# Nanobody substitutions against a cyanovirin-N domain protein

The target is a bacterial cyanovirin-N domain-containing protein, and the sequence used here may be one domain of it. The binder, a nanobody (VHH), is modelled against a site on its β-strands.

Target sequence: MSTFIPGGSYAKTSKGIKSTLFCQSKKRNQTSIPAELDLTTLSQANVENLDGYLVNQPGSAAPKGYVPGGSYAITSTGEVVILSAQCQKKDQSWQYSTLDITHLASGKTLSNIDGVLTVD

Starting nanobody: QVQLVESGGGLVQAGGSLRLSCAASGFDLSKYHAAWFRRAPGKEREFVAAIIVYPGITFYTDSVKGRFTISRDHAKNTVSLQMNSLRPEDTAVYYCATGDSLDDYEYWGQGTRVTVSA

Here is the predicted structure of the unmutated complex.
């Protein structure tokens, strides 16, 4: 399991599970642009803002829950982490579901309730 | 095949409002991030606003925050930019762009001109 993917029974009935960081990052010219970083497969992160773009660098910086650590935080605002997946419903069909896990406490697990990602 | 077409530009006095629209054909715009950029004469293109594929998440450059609102209309396959409290420094050609990543906008419209007079 990736460091940035919550645990829980949802994983047994969901596919395409992805965790993505979004924020607004400052460029060298002092303007800001929206940026994203795929966290899905990361076991550790040390994120840097390179002229408005997020790059994972070697090493590990302490995360705040599911929000990765790194120097990017000094020049970035509005950090949000979104978990997304195709979740199986009771009728066996698939439903795309997302959950804002930015402030999800470590140790909280998730369930898939009829195609909807839900905090336990 | 894949096309973005902006509309709604024009001449407006400072303090006024305009609504820009970006219509997509050949693909489902709701599957991609969408953004507005602008280019004033003699200047580089700059980011204005973005709406990402996930509901409720938008970004704005500081100079337009609180004045401009980006939104989607899934039924019309469009993205709009509501521009209120316009200032002369908002004068530019406005471009709609879409892509899978906020780092790489693959499709661009031709632009629509906005002129804000003092």
């Amino acid at each position: 399991m990736s460091t940035f993917i919550p645990g829980g029974s949802y994983a047994k009935t969901s596919k395409g599970i992805k965790s993505t960081l979004f924020c607004q990052s400052k460029k060298r010219n002092q303007t800001s642009i929206p940026a994203e970083l795929d966290l899905t497969t990361l076991s550790q992160a040390n994120v840097e803002n390179l002229d408005g773009y997020l790059v994972n660098q070697p090493g590990s910086a302490a995360p705040k829950g599911y929000v990765p650590g790194g120097s990017y935080a000094i020049t970035s605002t509005g950090e949000v982490v979104i978990l997304s997946a195709q979740c199986q419903k009771k009728d066996q069909s698939w439903q795309y579901s997302t959950l804002d896990i930015t402030h999800l406490a470590s140790g909280k697990t998730l369930s898939n309730i009829d195609g909807v990602l839900t905090v336990d | 095949q894949v096309q973005l077409v902006e509309s709604g530009g024009g001449l407006v006095q400072a303090g006024g409002s305009l609504r820009l629209s970006c219509a997509a054909s050949g693909f489902d715009l709701s599957k991609y991030h969408a953004a507005w950029f602008r280019r004033a004469p003699g200047k580089e293109r700059e980011f204005v606003a973005a709406i990402i594929v996930y509901p409720g998440i938008t970004f704005y450059t500081d100079s337009v925050k609180g004045r401009f609102t980006i939104s989607r209309d899934h039924a019309k396959n469009t993205v709009s930019l509501q521009m209120n409290s316009l200032r002369p420094e908002d004068t530019a050609v406005y471009y709609c762009a879409t892509g899978d990543s906020l780092d790489d906008y693959e499709y661009w419209g031709q632009g629509t001109r906005v002129t804000v007079s003092a």

The site includes the target's aromatic Phe22, Tyr53 and Tyr96, nonpolar Ile33, Pro34, Ala35 and Ile82, polar Gln24 and Thr98, and acidic Glu36. Numbering runs sequentially along each chain and follows no antibody scheme.

All structures and effects on binding are computed, and none has been tested by experiment. Each step makes substitutions in the best design so far and is compared with it.

## Step 1: H33V + F59I

In the binder's CDR1, His33 lies against target Phe22 and hydrogen-bonds to Glu36. In CDR2, Phe59 covers target Phe22, Cys23, Gln24 and Pro34.

The variant ranks far worse and is dropped. It cannot be placed reliably on the target, so its contacts are unknown. Losing two rings and a hydrogen-bonding group may be responsible.

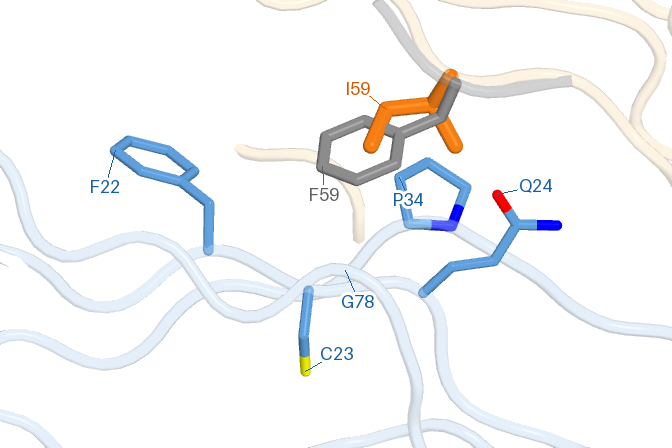
F59I near target Phe22, Gln24 and Pro34, overlaid on the earlier pose, with the old side chain gray, the new one orange and target residues blue. Here and below, any dashes link polar atoms that lie close in one sampled model; the text follows the consensus of the predictions, so the two can differ.

## Step 2: F59S

Binder Phe59 now changes alone, trading its ring over target Phe22, Cys23, Gln24 and Pro34 for a small polar group.

Predicted binding is reduced, so phenylalanine stays. Ser59 hydrogen-bonds to target Gln24 and still meets Pro34, but no longer reaches Phe22 or Cys23. The new bond probably repays only part of the lost packing.

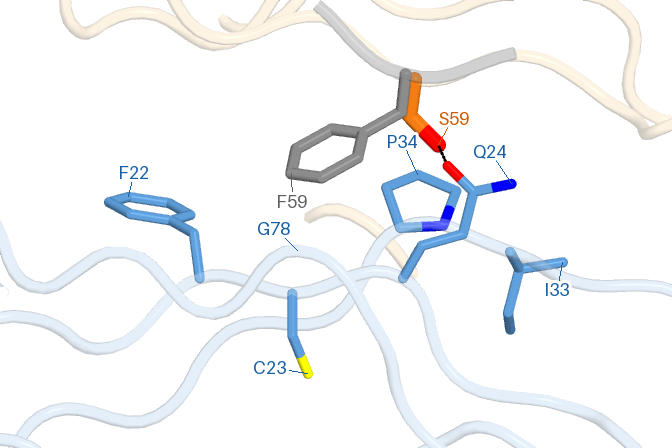
F59S beside target Phe22, Cys23, Gln24 and Pro34.

## Step 3: I57F + L102R

Binder Ile57 rests on target Val80 and Ile82, while Leu102, in CDR3, sits among target Phe22, Pro34, Ala35 and Glu36.

The modelled interface deteriorates sharply, and the pair is rejected. No dependable pose emerges. Arginine may suit this largely nonpolar patch poorly despite the nearby glutamate, though the bulkier residue at 57 could also be responsible.

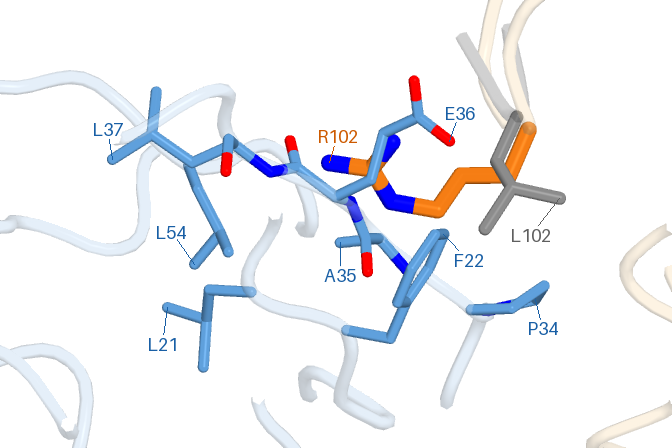
L102R overlaid on the earlier pose, near target Phe22, Pro34, Ala35 and Glu36.

## Step 4: I52F + L102I

Binder Ile52 and Leu102 both touch target Phe22, with the leucine extending along Pro34, Ala35 and Glu36.

A large predicted loss follows, and neither substitution is kept. The binding geometry is uncertain. A ring at 52 might crowd target Phe22, or branching close to the backbone at 102 might spoil the fit.

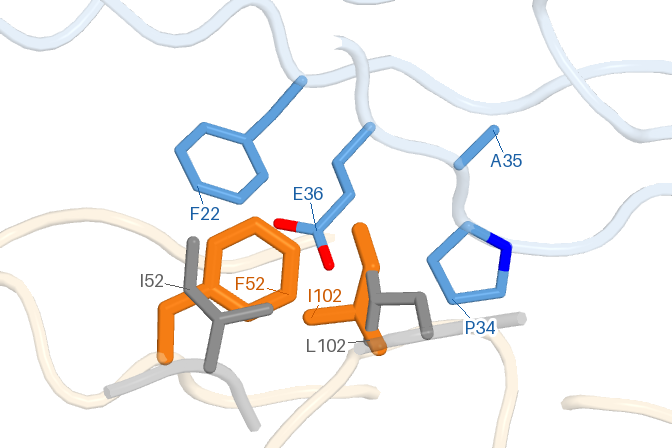
I52F + L102I with target Phe22, Pro34, Ala35 and Glu36.

## Step 5: K31R + H33R

Binder Lys31 has no lasting contact with the target. His33 meets target Phe22 and hydrogen-bonds to Glu36.

Predicted binding is improved, and this becomes the best design so far. Arg33 stays against target Phe22 and forms a salt bridge with Glu36, while Arg31 reaches target Tyr96. Binder Phe59 loses touch with Phe22. The charge pair is a plausible source of the gain, although the substitutions are not tested separately.

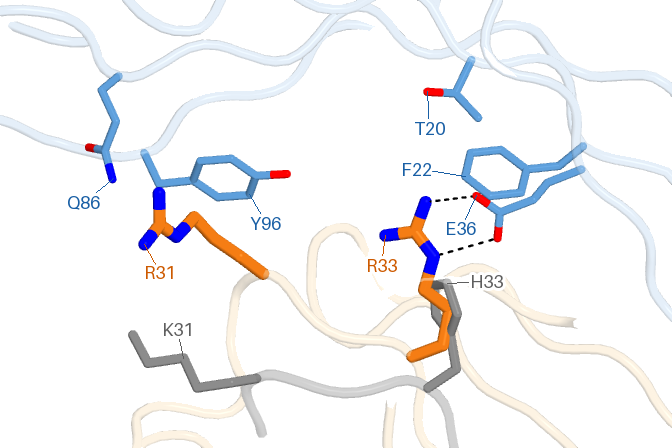
K31R + H33R with target Phe22, Glu36 and Tyr96.

## Step 6: I57W + F59I + L102F

Three hydrophobic binder residues change shape: Ile57 on target Ile82, Phe59 on target Cys23, Gln24 and Pro34, and Leu102 on target Phe22 and Pro34 through Glu36. Leu102 also has a backbone hydrogen bond with Glu36.

The combination underperforms badly in silico and is discarded. With no trustworthy pose, the cause is unclear, but step 2 makes removal of the Phe59 ring a suspect.

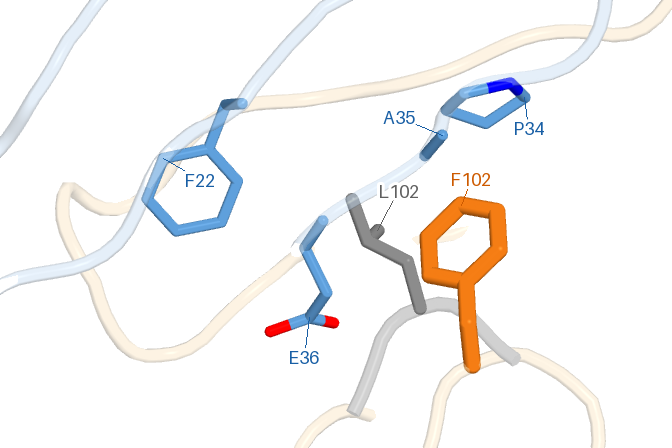
L102F with target Phe22, Pro34, Ala35 and Glu36.

## Step 7: S30W + R31Y

Two aromatic residues enter CDR1, where Ser30 has no stable target partner and Arg31 leans on target Tyr96.

Predicted binding is essentially unchanged, and the step 5 design stands. Tyr31 takes over the contact with target Tyr96, while Trp30 finds no regular partner. Extra aromatic surface presumably offers little unless it meets the target.

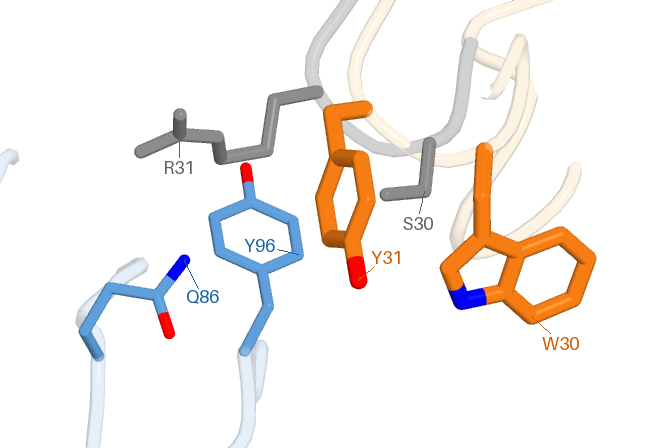
S30W + R31Y near target Gln86 and Tyr96.

## Step 8: R31Y + R33Y + Y54T

Binder Arg31 touches target Tyr96, Arg33 engages target Phe22 and Glu36, and Tyr54 lies across target Tyr96 and Thr98.

This design ranks far worse and is set aside. Tyr33 keeps target Phe22 but replaces the salt bridge with a hydrogen bond. Tyr31 disengages and Thr54 only grazes target Thr98, although Ile57 picks up target Val80. Losing both the charge pair and the packing around Tyr96 could explain the decline.

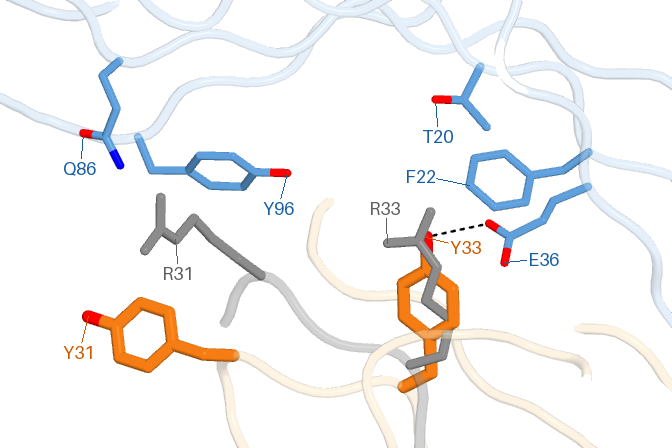
R31Y + R33Y with target Phe22, Glu36 and Tyr96.

## Step 9: R31N

Binder Arg31, which rests against target Tyr96, becomes a shorter, neutral asparagine.

The ranking holds about level, and arginine is retained. Asn31 makes only marginal contact with target Tyr96, and binder Pro55 gains contact with target Ile82. Position 31 appears tolerant, which indirectly suggests that Arg33 matters more in step 5.

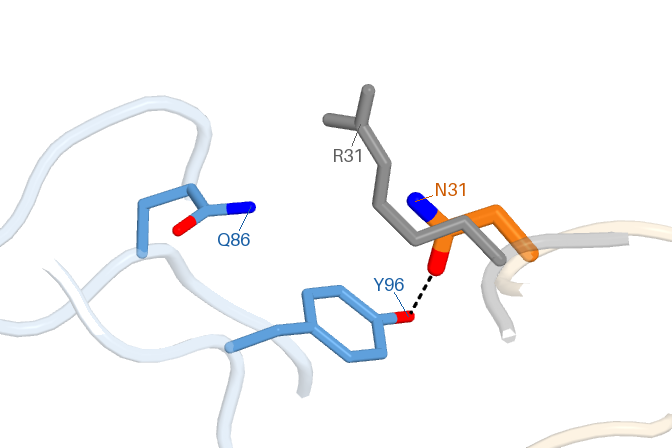
R31N near target Gln86 and Tyr96.

## Step 10: P55G + I57V + L102F

Binder Pro55 just brushes target Thr98, Ile57 contacts target Ile82, and Leu102 spans target Phe22 and Pro34 through Glu36.

Predicted binding is greatly reduced, so none of the three is adopted. Gly55 has no steady partner, Val57 shifts to target Val80, and Phe102 retains only target Glu36, without the backbone hydrogen bond. Binder Phe59 regains target Phe22. A more flexible CDR2 with smaller side chains may let the nanobody settle differently.

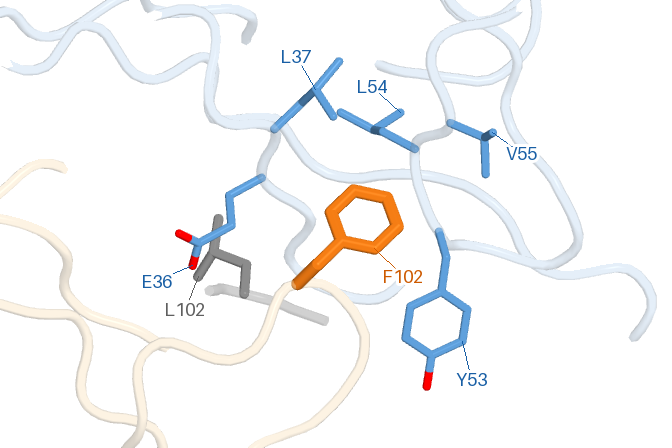
L102F near target Glu36, Leu37 and Tyr53, with the earlier binder overlaid on the new pose.

## Step 11: S30N + D103N

Binder Ser30 makes no consistent contact, while Asp103 lies against target Tyr53.

There is no clear predicted gain or loss, and the pair is not carried forward. Asn30 skims target Tyr96, and Asn103 preserves the contact with target Tyr53, which apparently does not need a negative charge.

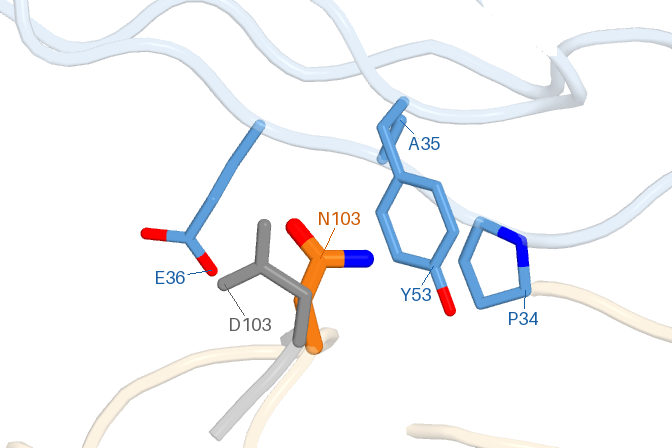
D103N with target Pro34, Ala35, Glu36 and Tyr53.

## Step 12: P55I

Binder Pro55, in only faint contact with target Thr98, becomes isoleucine.

The modelled interface improves, giving a new best design so far. Ile55 settles against target Ile82 and Thr98, and neighbouring binder Tyr54 gains a hydrogen bond to the backbone of target Tyr96. The larger side chain probably fills spare room, and removing proline's constraint may help the loop position Tyr54.

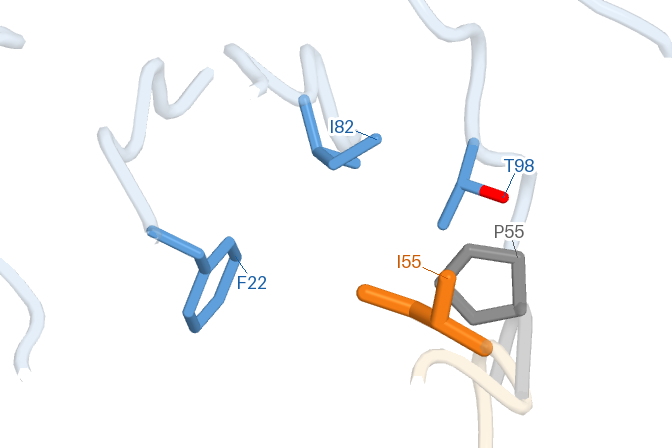
P55I with target Phe22, Ile82 and Thr98.

## Step 13: I52V + L102F

One binder residue on target Phe22, Ile52, shrinks. Another, Leu102, which also lines target Pro34, Ala35 and Glu36, grows.

The variant performs about the same in silico and is not kept. Val52 and Phe102 reproduce the earlier contacts, including the backbone hydrogen bond with target Glu36. Phenylalanine can therefore fit at 102, at least alongside Val52, so the losses in steps 6 and 10 may reflect its context.

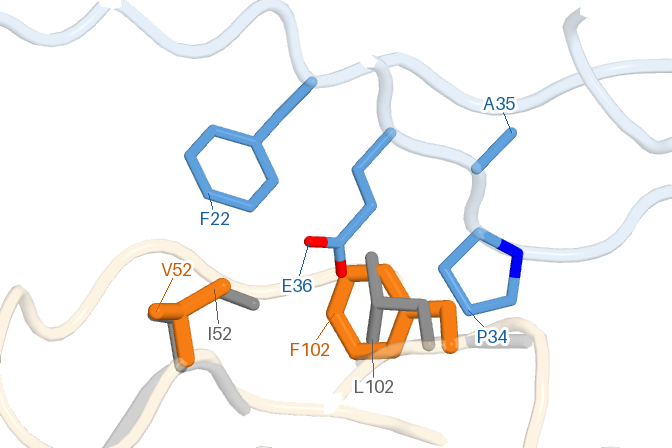
I52V + L102F with target Phe22, Pro34, Ala35 and Glu36.

## Step 14: Y54T + I57A + L102N

Binder Tyr54 engages target Tyr96 and Thr98, Ile57 touches target Ile82, and Leu102 covers target Phe22 and Pro34 through Glu36.

The result is a large predicted loss, leaving the step 12 design in place. No convincing arrangement of the complex is found. Smaller or more polar residues probably remove too much nonpolar surface, though their separate effects are unknown.

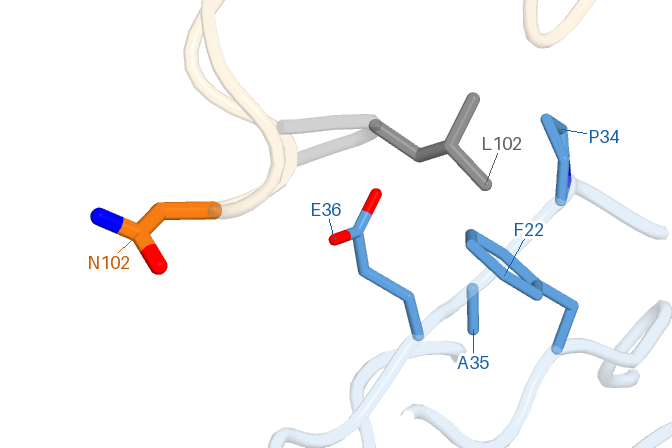
L102N overlaid on the earlier pose, with target Phe22, Pro34, Ala35 and Glu36.

## Step 15: I52V + D100K + L102F

The step 13 pair returns with a charge reversal at binder Asp100, which has no persistent target contact. Ile52 and Leu102 share target Phe22, and the leucine also meets Pro34 through Glu36.

This variant outperforms the best design so far in silico and replaces it. Val52 and Phe102 preserve the old contacts, and Lys100 lightly touches target Glu36. Binder Ile57 moves from target Ile82 to Phe22, while Ile55 loses target Thr98.

Only D100K distinguishes this design from step 13, so it accounts for the gain in this background. Given so little direct contact, the likely reason is electrostatic: a positive charge replaces a negative one near target Glu36.

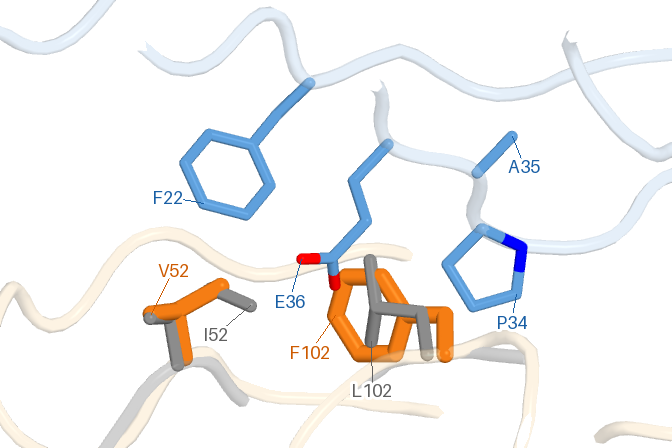
I52V + L102F beside target Phe22, Pro34, Ala35 and Glu36.

## Step 16: R33Y + Y54D + D103T

Binder Arg33 contacts target Phe22 and pairs with Glu36. Tyr54 covers target Tyr96 and Thr98 and bonds to the Tyr96 backbone, while Asp103 meets target Tyr53.

The modelled interface deteriorates markedly, and all three are dropped. Tyr33 touches target Glu36 without a salt bridge and leaves Phe22. Asp54 contacts and hydrogen-bonds to target Tyr96 but loses Thr98, and Thr103 keeps target Tyr53. Binder Ile57 and Phe59 regain target Ile82 and Phe22, respectively, which seems insufficient to offset the missing charge pair and ring.

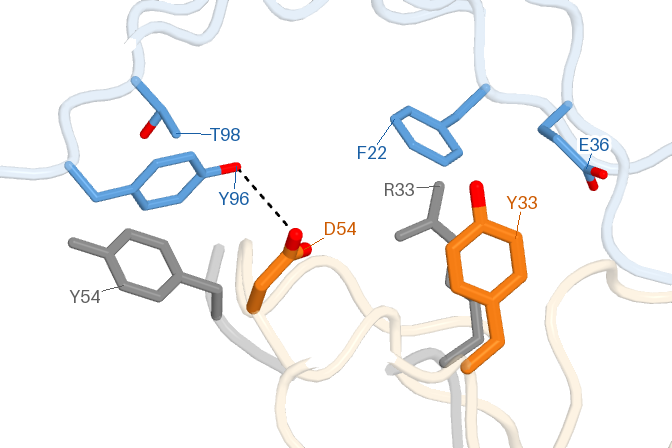
R33Y + Y54D with target Phe22, Glu36, Tyr96 and Thr98.

## Step 17: F59L

Binder Phe59, lying over target Cys23, Gln24 and Pro34, becomes leucine, which is hydrophobic but not aromatic.

Predicted binding falls steeply, and Phe59 stays. Leu59 touches the same residues. Binder Ile55 regains target Thr98, and Ile57 returns from target Phe22 to Ile82. These contacts do not explain so large a loss. A flat ring may fit best here, and leucine lacks the hydrogen bond that perhaps cushions serine in step 2.

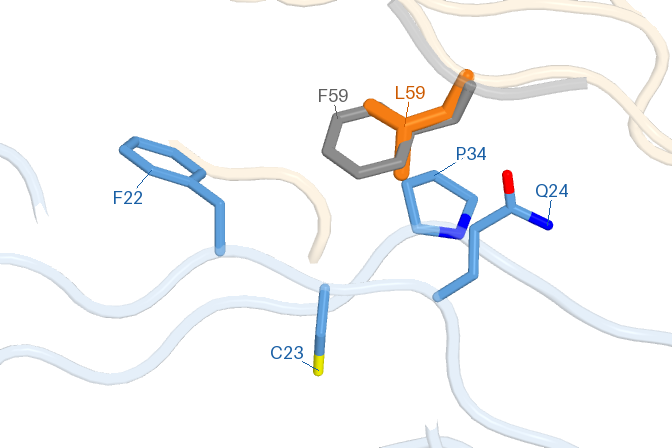
F59L with target Phe22, Cys23, Gln24 and Pro34.

## Step 18: D28T + I57L

Binder Asp28 has no sustained contact with the target, and Ile57 rests on target Phe22.

The design ranks better, and both substitutions are kept. Thr28 remains unengaged, Leu57 stays on target Phe22, and binder Ile55 recovers target Thr98. Leucine's different branching may let CDR2 make both contacts at once, but removing the charge at 28 could also contribute.

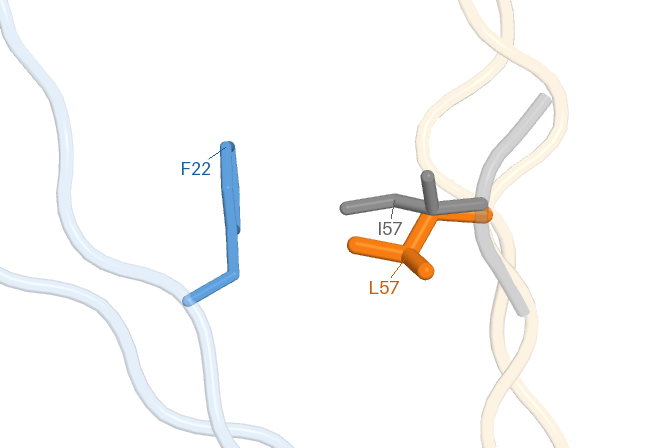
I57L beside target Phe22.

## Final design and what the target favors

The overall best is the step 18 design, which ranks far better than the start and has a confidently modelled interface. It carries D28T + K31R + H33R + I52V + P55I + I57L + D100K + L102F.

Final nanobody: QVQLVESGGGLVQAGGSLRLSCAASGFTLSRYRAAWFRRAPGKEREFVAAIVVYIGLTFYTDSVKGRFTISRDHAKNTVSLQMNSLRPEDTAVYYCATGKSFDDYEYWGQGTRVTVSA

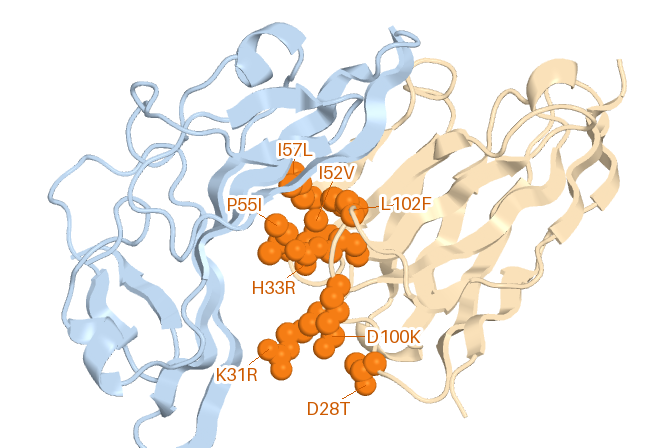
The final complex, with the target pale blue, the binder pale orange and side chains that differ from the start as orange spheres.

The predictions favor hydrophobic packing around target Phe22 and positive charge near target Glu36. Binder Arg33 supplies both, and Lys100 adds charge nearby. The packing is completed by isoleucine or valine at binder position 52, leucine at 57, and leucine or phenylalanine at 102, which also makes a backbone hydrogen bond with Glu36.

Around this center, the models favor binder Phe59 over target Cys23 and Pro34, Ile55 against target Ile82 and Thr98, and Tyr54 along target Tyr96. Framework Phe47 contacts target Ile33 and Pro34, and framework Tyr60 has a backbone hydrogen bond with target Gln24, but neither is varied. Binder positions 30, 31 and 103 appear more permissive.

The clearest change to avoid is removing the ring at 59, since serine and leucine each reduce predicted binding alone. The predictions also disfavor tyrosine at 33, small polar residues at 54, glycine at 55, aromatics at 52 or 57, smaller residues at 57, and arginine, asparagine or isoleucine at 102. Those cautions are less certain, because each comes from substitutions made in combination.